Student: The target is an acyl-CoA synthetase from Vibrio.

Target sequence: MKALITILCMFFAFTATAGERMVQNNKKLYSDTFASKEEAINAGFNMYDSLASANDNQLRWKLNPTGQSVVGHSMNVESAQVRVEEVPVSRGTVEYRAIVDVDFNYRVNEDGR

Starting binder sequence: DEEEIKIEKKKNKKIATYKFKNGRVIIEVTPEKNKITLLIPIKYSIPKDKKERKKVREIAKKLLQ

Modelled complex:
């Protein structure tokens, strides 16, 4: 019983990789500026929530792996870093914005066309 | 259901591991740099449930203090 199940599972594993490779990439997403750091942190978390709730198509739009033939449903977020920076928006006025630095991976088809 | 939160303090950062039903996320905060890093282990996905995401935000804010 166990041996039959194990053998069957092993034989399906080797057919998935021909012509595909994994790519790791990074993208920075920027929020609008805000008067306070708390508002900017909240904006950063709202951007993170958008990534977390995104389906495959929405992830492709947000992360935009341009110039590549991305395999469907292969987008994965590895990490998201939310940080806040000061931005001079006019003379004598400083505001804050969030930067969401996203590390992600996906698979691409490499047929050479 | 079986939510677990473990907190670890180091010299320049605080680390929380939030385990939820279908995954976990590591929340690392470096307050001096106004930086929050969310690490998602390869076998898990970003918490998709609204309550889980809200909990991540609450933990991060607590660690910033």
């Amino acid at each position: 019983m166990k041996a039959l199940i194990t053998i069957l599972c092993m034989f399906f594993a080797f057919t998935a990789t021909a012509g595909e490779r994994m790519v790791q990439n990074n993208k920075k997403l920027y929020s609008d500026t805000f008067a306070s750091k708390e508002e900017a942190i909240n904006a950063g978390f709202n951007m993170y929530d958008s990534l977390a709730s995104a389906n495959d198509n929405q992830l492709r739009w947000k992360l935009n792996p341009t110039g590549q033939s991305v395999v469907g449903h292969s987008m994965n977020v590895e990490s998201a870093q939310v940080r806040v920076e000061e931005v001079p928006v006019s003379r004598g006025t400083v505001e804050y914005r969030a930067i969401v630095d996203v590390d992600f991976n996906y698979r691409v088809n490499e047929d050479g066309r | 259901d079986e939510e677990e939160i473990k907190i670890e303090k180091k010299k320049n950062k605080k680390i929380a591991t939030y385990k939820f039903k279908n995954g976990r996320v590591i929340i690392e905060v470096t307050p001096e740099k106004n930086k929050i890093t969310l690490l998602i282990p390869i076998k898990y996905s970003i918490p998709k449930d609204k309550k889980e995401r809200k909990k991540v935000r609450e933990i991060a804010k607590k660690l910033l203090q």

Nothing here has been measured; every structure and every effect on binding is a model's prediction.

The first trial is K48->S, in a binder loop, with no reliable starting pose to show what the lysine touches. Is it predicted to strengthen or weaken binding?

Tutor: Neither; predicted binding stays about the same. Trading the long, charged side chain for a small polar one leaves the binder's placement uncertain.

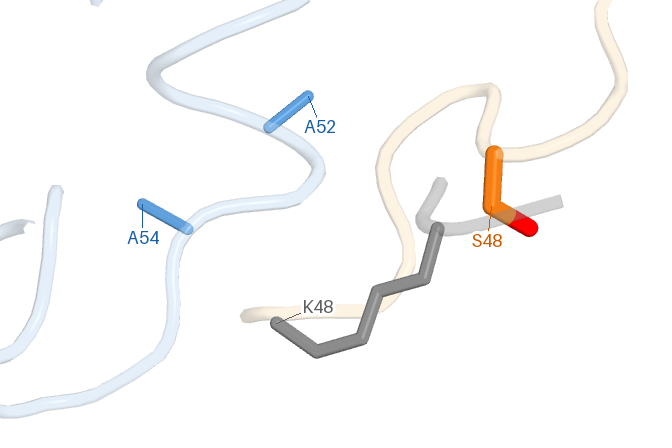
K48->S near target A52 and A54, with the old side chain gray, the new one orange and target residues blue. In every panel, a dashed line is a polar contact in that particular model; the text counts only contacts that most of the models share.

Student: Does K48->Y, at the same loop position, weaken or strengthen the modelled association?

Tutor: It does neither. The binder's new tyrosine only grazes the target's Y48 and A52, probably too lightly to matter.

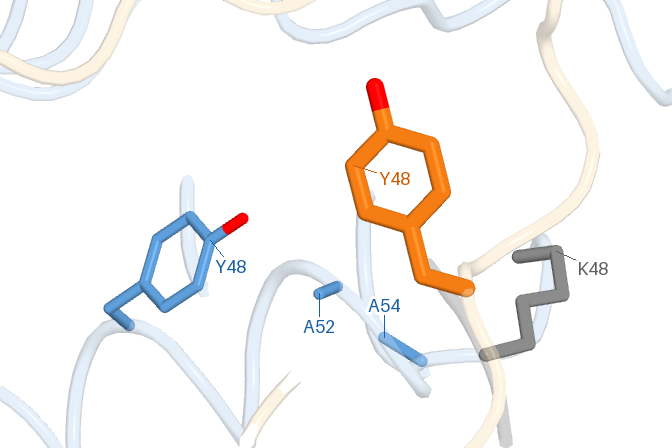
K48->Y with target Y48, A52 and A54.

Student: R53, in the binder's first helix, has no established contacts. Is R53->L expected to keep, gain or lose binding?

Tutor: Likely to keep it. The pose remains unsettled, so there is no sign that leucine finds a hydrophobic partner.

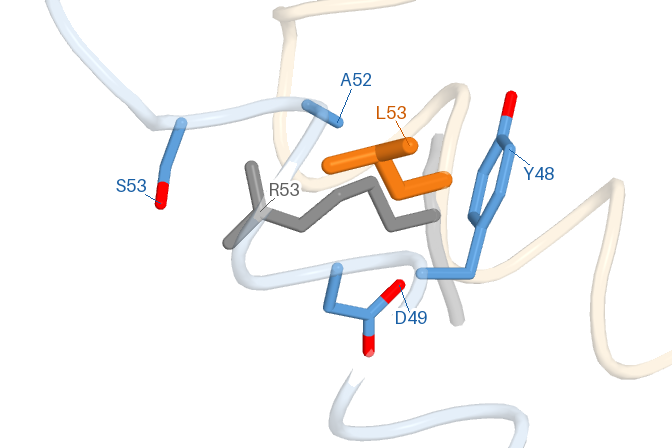
R53->L with target Y48, D49, A52 and S53.

Student: N34, on the binder's fourth strand, also has no known partner. Would you label N34->R beneficial, detrimental or neutral?

Tutor: Detrimental, by prediction. Arginine adds length and positive charge, but neither design docks convincingly, so contacts cannot explain the loss.

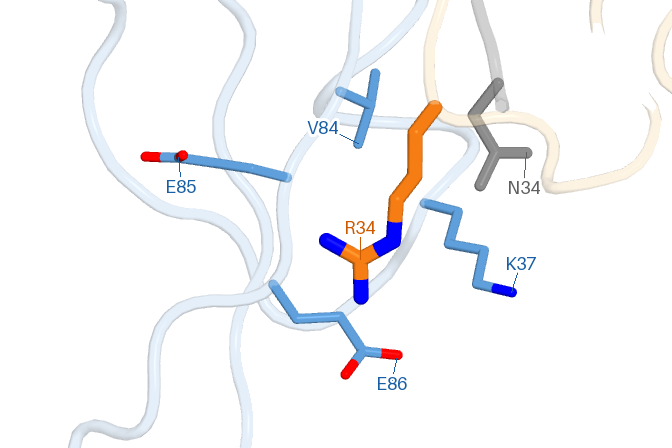
N34->R with target K37, V84, E85 and E86.

Student: Is R57->S, at another binder helix position without defined contacts, favourable or unfavourable for binding?

Tutor: Neither; it looks neutral in the model. With the pose still uncertain, this says little about what the arginine could do in a well-seated binder.

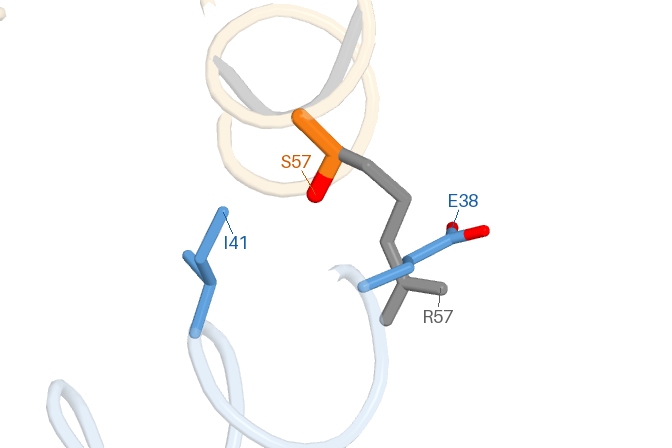
R57->S near target E38 and I41, with the old binder laid onto the new pose.

Student: R53->E reverses the charge at binder position 53, still unplaced against the target. Is it predicted to strengthen or weaken binding?

Tutor: Predicted to weaken it. Since neutral leucine was tolerated, glutamate may be repelled by an acidic patch, though without a trustworthy pose that is a guess.

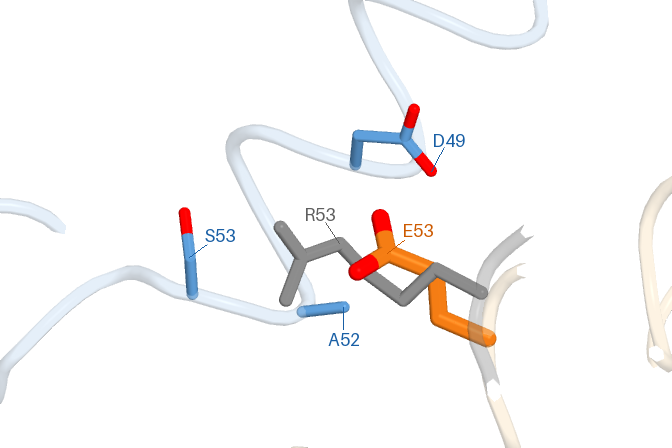
R53->E with target D49, A52 and S53.

Student: The binder's V56 lies in the same helix, its contacts unknown. Does V56->F weaken or strengthen the association?

Tutor: It weakens the predicted association, and no dependable pose emerges. The larger ring might crowd the binder's own fold, but no contact establishes that.

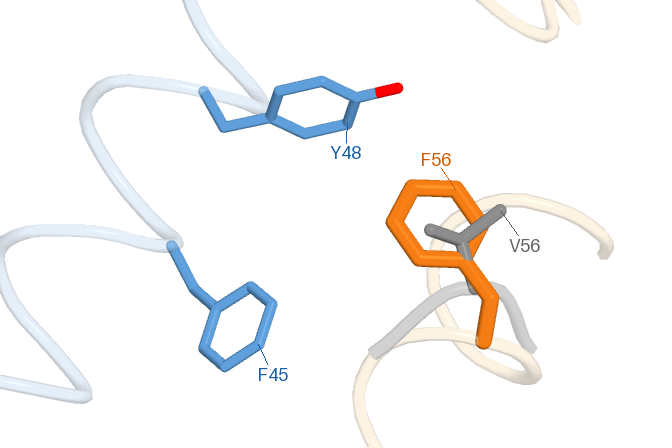
V56->F with target F45 and Y48.

Student: Is R57->F, again replacing the binder arginine with no defined partner, expected to keep, gain or lose binding?

Tutor: Likely to keep it. Like serine, phenylalanine fails to settle the pose, and the starting design remains the running best.

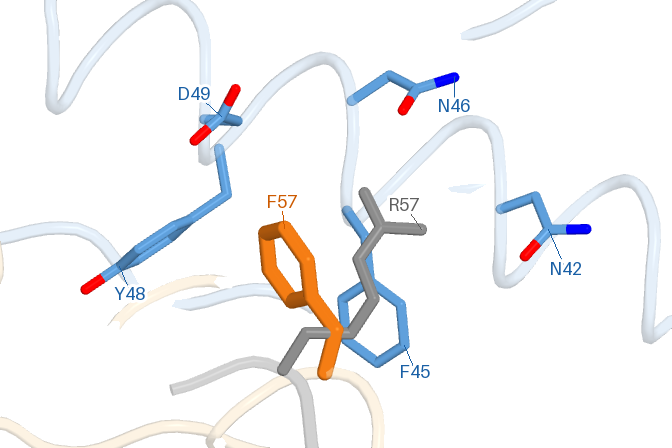
R57->F with target N42, F45, N46, Y48 and D49.

Student: K35 sits on the binder's fourth strand, with no assignable contacts. Is K35->I beneficial, detrimental or neutral?

Tutor: Beneficial, the model says, and it becomes the running best. The binder now adopts a defined pose, with I35 resting against Q81 and R83 on a target strand. Isoleucine's branched side chain favours strand geometry and can pack along the nonpolar stems of those residues. Removing a positive charge near target R83 may also help.

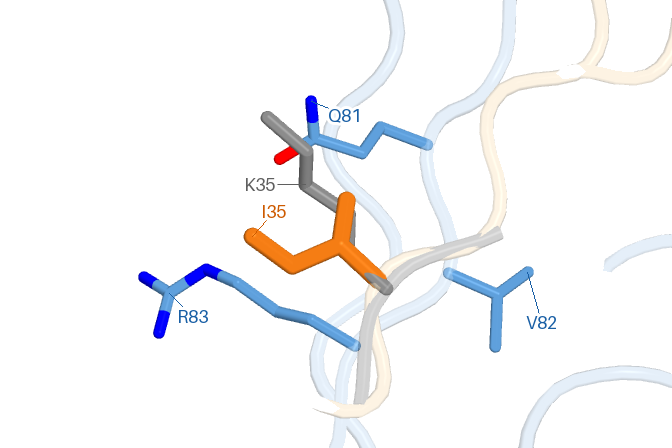
K35->I with target Q81, V82 and R83.

Student: In that running best, the binder's loop residue I42 makes no lasting target contact. Is I42->V favourable or unfavourable?

Tutor: Neither; it is predicted to be about neutral and is not kept. Valine stays clear of the target too. Elsewhere, binder N34 gains packing with target V84, and binder I46 with target L51, without a net benefit.

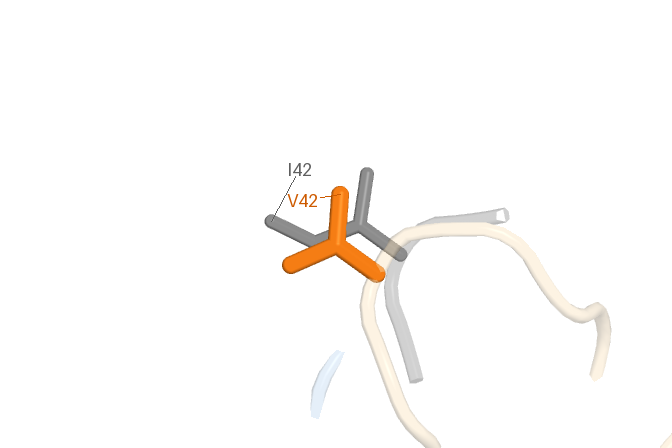
I42->V, with no target residue close enough to draw.

Student: The binder's I36, on the fourth strand, packs against target F45 and shares a backbone hydrogen bond with target V82. Is I36->Y predicted to strengthen or weaken binding?

Tutor: Predicted to weaken it, and the pose becomes uncertain. Tyrosine is longer, flatter and polar at its tip, so it probably fits poorly where isoleucine meets the target's helix.

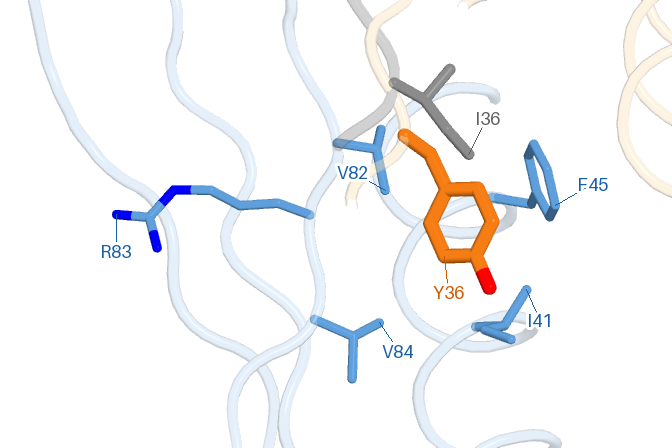
I36->Y with target I41, F45, V82, R83 and V84.

Student: The binder's R53 now lies against target D49 and A52, forming a salt bridge with D49. Does R53->H weaken or strengthen the association?

Tutor: It weakens it in the prediction, and the defined pose is lost. Histidine is shorter and mostly uncharged, so it probably cannot replace that salt bridge. An acidic partner would also fit glutamate's poor result, while leucine was tried before there was a settled pose to lose.

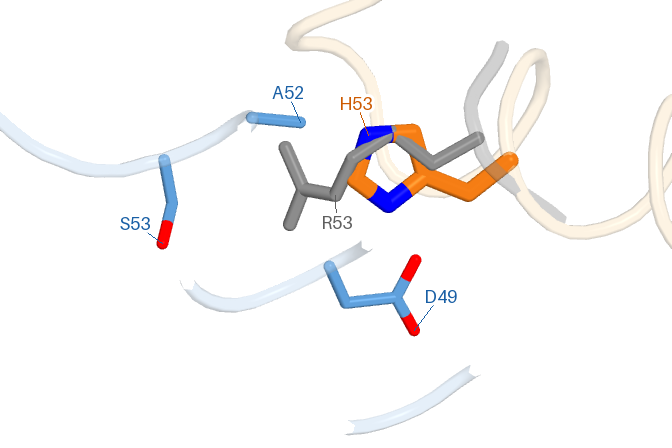
R53->H with target D49, A52 and S53.

Student: I35->G removes the binder side chain resting on target Q81 and R83. Is it expected to keep, gain or lose binding?

Tutor: Likely to lose binding. Glycine makes no persistent contact and the binder shifts. Binder T37 loses its hydrogen bond to target Q81, and binder L38 its backbone bond to target A80. Glycine removes lysine's charge just as isoleucine does, so isoleucine's advantage probably involves packing and a firmer strand.

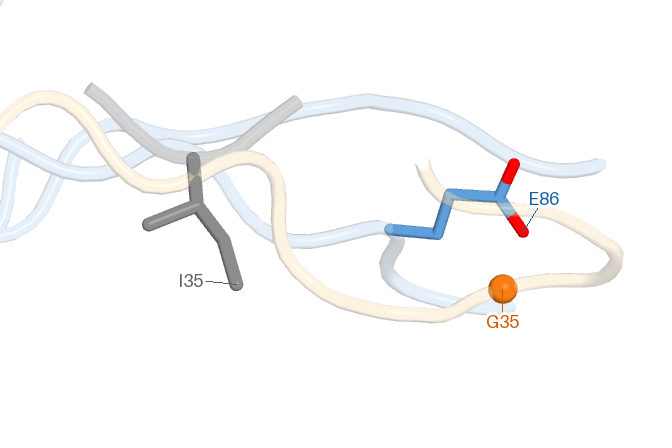
I35->G near target E86, with the old binder laid onto the new pose.

Student: The binder's N34 now forms a backbone hydrogen bond with target V84. Which label suits N34->A: beneficial, detrimental or neutral?

Tutor: Detrimental, with a large predicted loss and no reliable pose. Alanine could make the same backbone bond, so that contact does not explain it. As arginine also fared badly, asparagine may help shape this end of the strand.

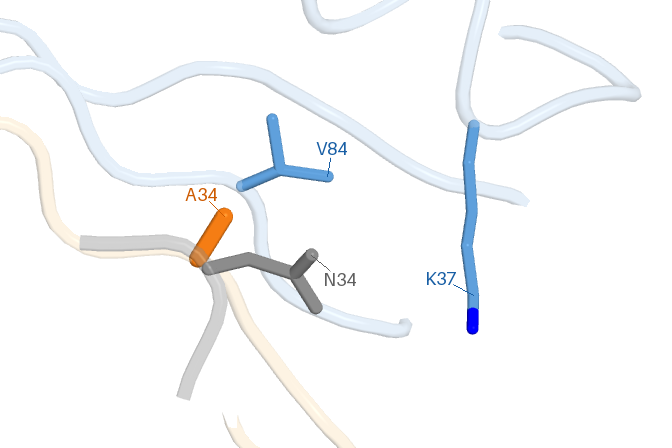
N34->A with target K37 and V84.

Student: The binder's loop residue I46 packs against target Y48, A52 and V77. Is I46->M favourable or unfavourable?

Tutor: Favourable, as computed, and it joins K35->I in the running best. Methionine keeps those contacts and also reaches target L51. Its longer, flexible side chain probably fills this hydrophobic patch between helix and strand more fully. Touching L51 may not be the whole reason, since the neutral I42->V variant did so too.

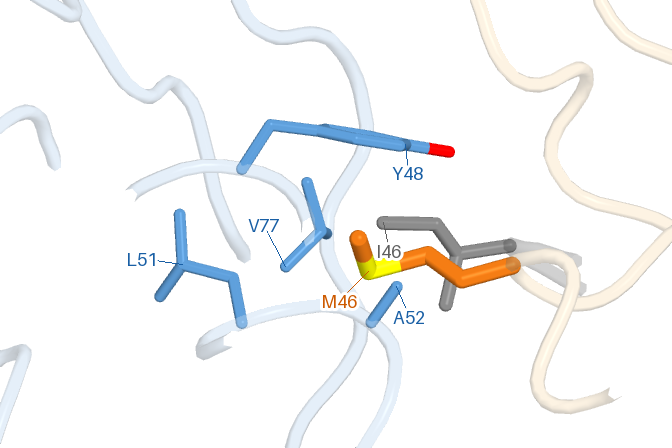
I46->M with target Y48, L51, A52 and V77.

Student: K9, on the binder's first strand, has no regular contact with the target. Is K9->E predicted to strengthen or weaken binding?

Tutor: Predicted to weaken it. Glutamate stays out of contact as well, and binder R57 even gains a hydrogen bond to the backbone of target F45. The contacts do not account for the loss; the charge reversal may act indirectly.

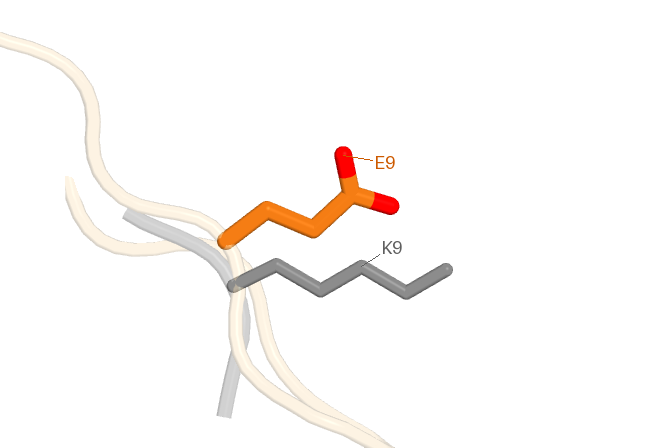
K9->E, with no target residue near enough to draw.

Student: The binder's I36 still packs on target F45 and pairs its backbone with target V82. Does I36->S weaken or strengthen the association?

Tutor: It greatly weakens the predicted association, leaving no dependable pose. Small, polar serine probably gives up the packing against F45 and supports the strand less well. Together with tyrosine, it suggests that this position needs a nonpolar side chain of about isoleucine's size.

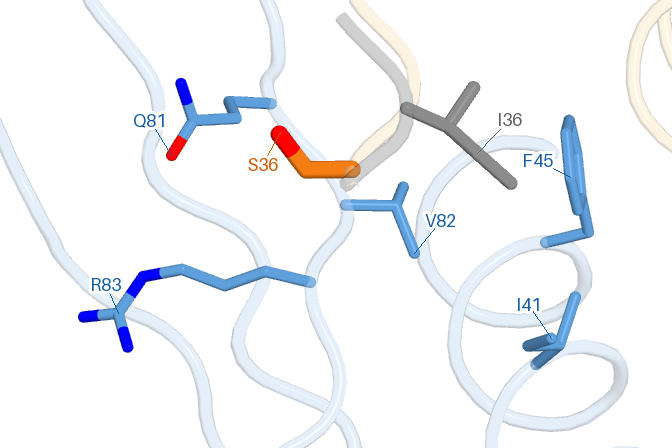
I36->S with target I41, F45, Q81, V82 and R83, the variant laid onto the earlier design's pose.

Student: I40, on the binder's fourth strand, meets the target only through a backbone hydrogen bond with E78. Is I40->H expected to keep, gain or lose binding?

Tutor: Likely to gain binding, by a large margin, and it becomes the running best. Histidine retains that bond, packs against target Y48 and E78, and hydrogen-bonds to target Y48 and the backbone of V77 and E78. Its ring can both donate and accept hydrogen bonds, probably satisfying polar groups that isoleucine could not.

The neighbouring binder loop also engages: K43 packs against target N76, while Y44 rests on target S74 and hydrogen-bonds to its backbone. Binder I35 loses its contact with target R83.

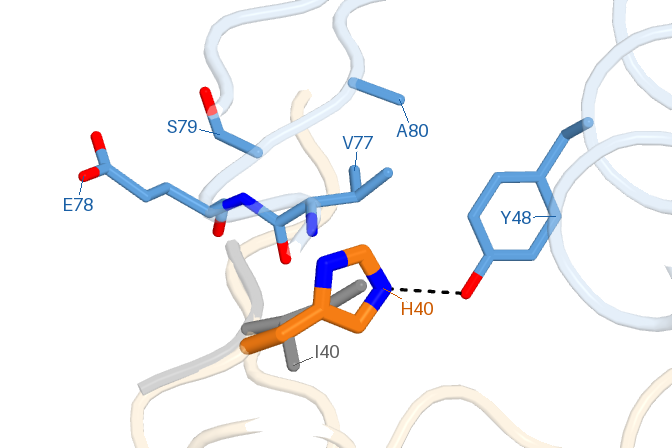
I40->H with target Y48, V77, E78, S79 and A80.

Student: Which design is best overall?

Tutor: The one carrying K35->I + I46M's methionine and I40->H's histidine, that is, K35->I + I40->H + I46->M. It is predicted to bind far better than the start, and its interface is modelled with confidence.

Final binder sequence: DEEEIKIEKKKNKKIATYKFKNGRVIIEVTPEKNIITLLHPIKYSMPKDKKERKKVREIAKKLLQ

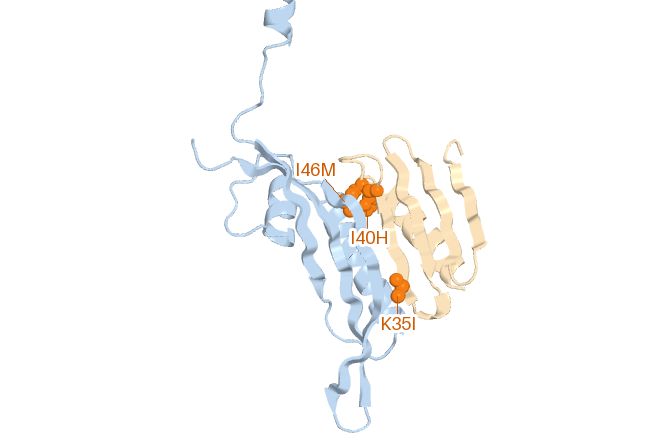
The final complex, target pale blue and binder pale orange, with side chains that differ from the start as orange spheres.

Student: What does this target want from a binder?

Tutor: The predictions favour a binder strand paired with the target's strand, joining the backbones of binder I36, L38 and H40 to target V82, A80 and E78. Along it, they favour a branched nonpolar residue at 35 against target Q81, isoleucine at 36 against target F45 and V82, and histidine at 40 to hydrogen-bond with target Y48 and the nearby backbone. Binder T37 adds a hydrogen bond to target Q81, and asparagine is best retained at 34.

In the binder's loop, they favour flexible, hydrophobic methionine at 46, among target Y48, L51, A52 and V77. Binder Y44 lies along target S74, M75 and N76, although it was never varied.

The binder's helix supplies long, positive side chains. R53 and R57 form salt bridges with target D49, and K61 hydrogen-bonds to target N42, while R57 and A60 cover target F45. Of these, only R53 was varied in a settled pose.

The predictions argue against glycine at binder position 35, serine or tyrosine at 36, alanine or arginine at 34, and glutamate or histidine at 53. Phenylalanine at 56 and glutamate at 9 are also best avoided, though the contacts do not show why.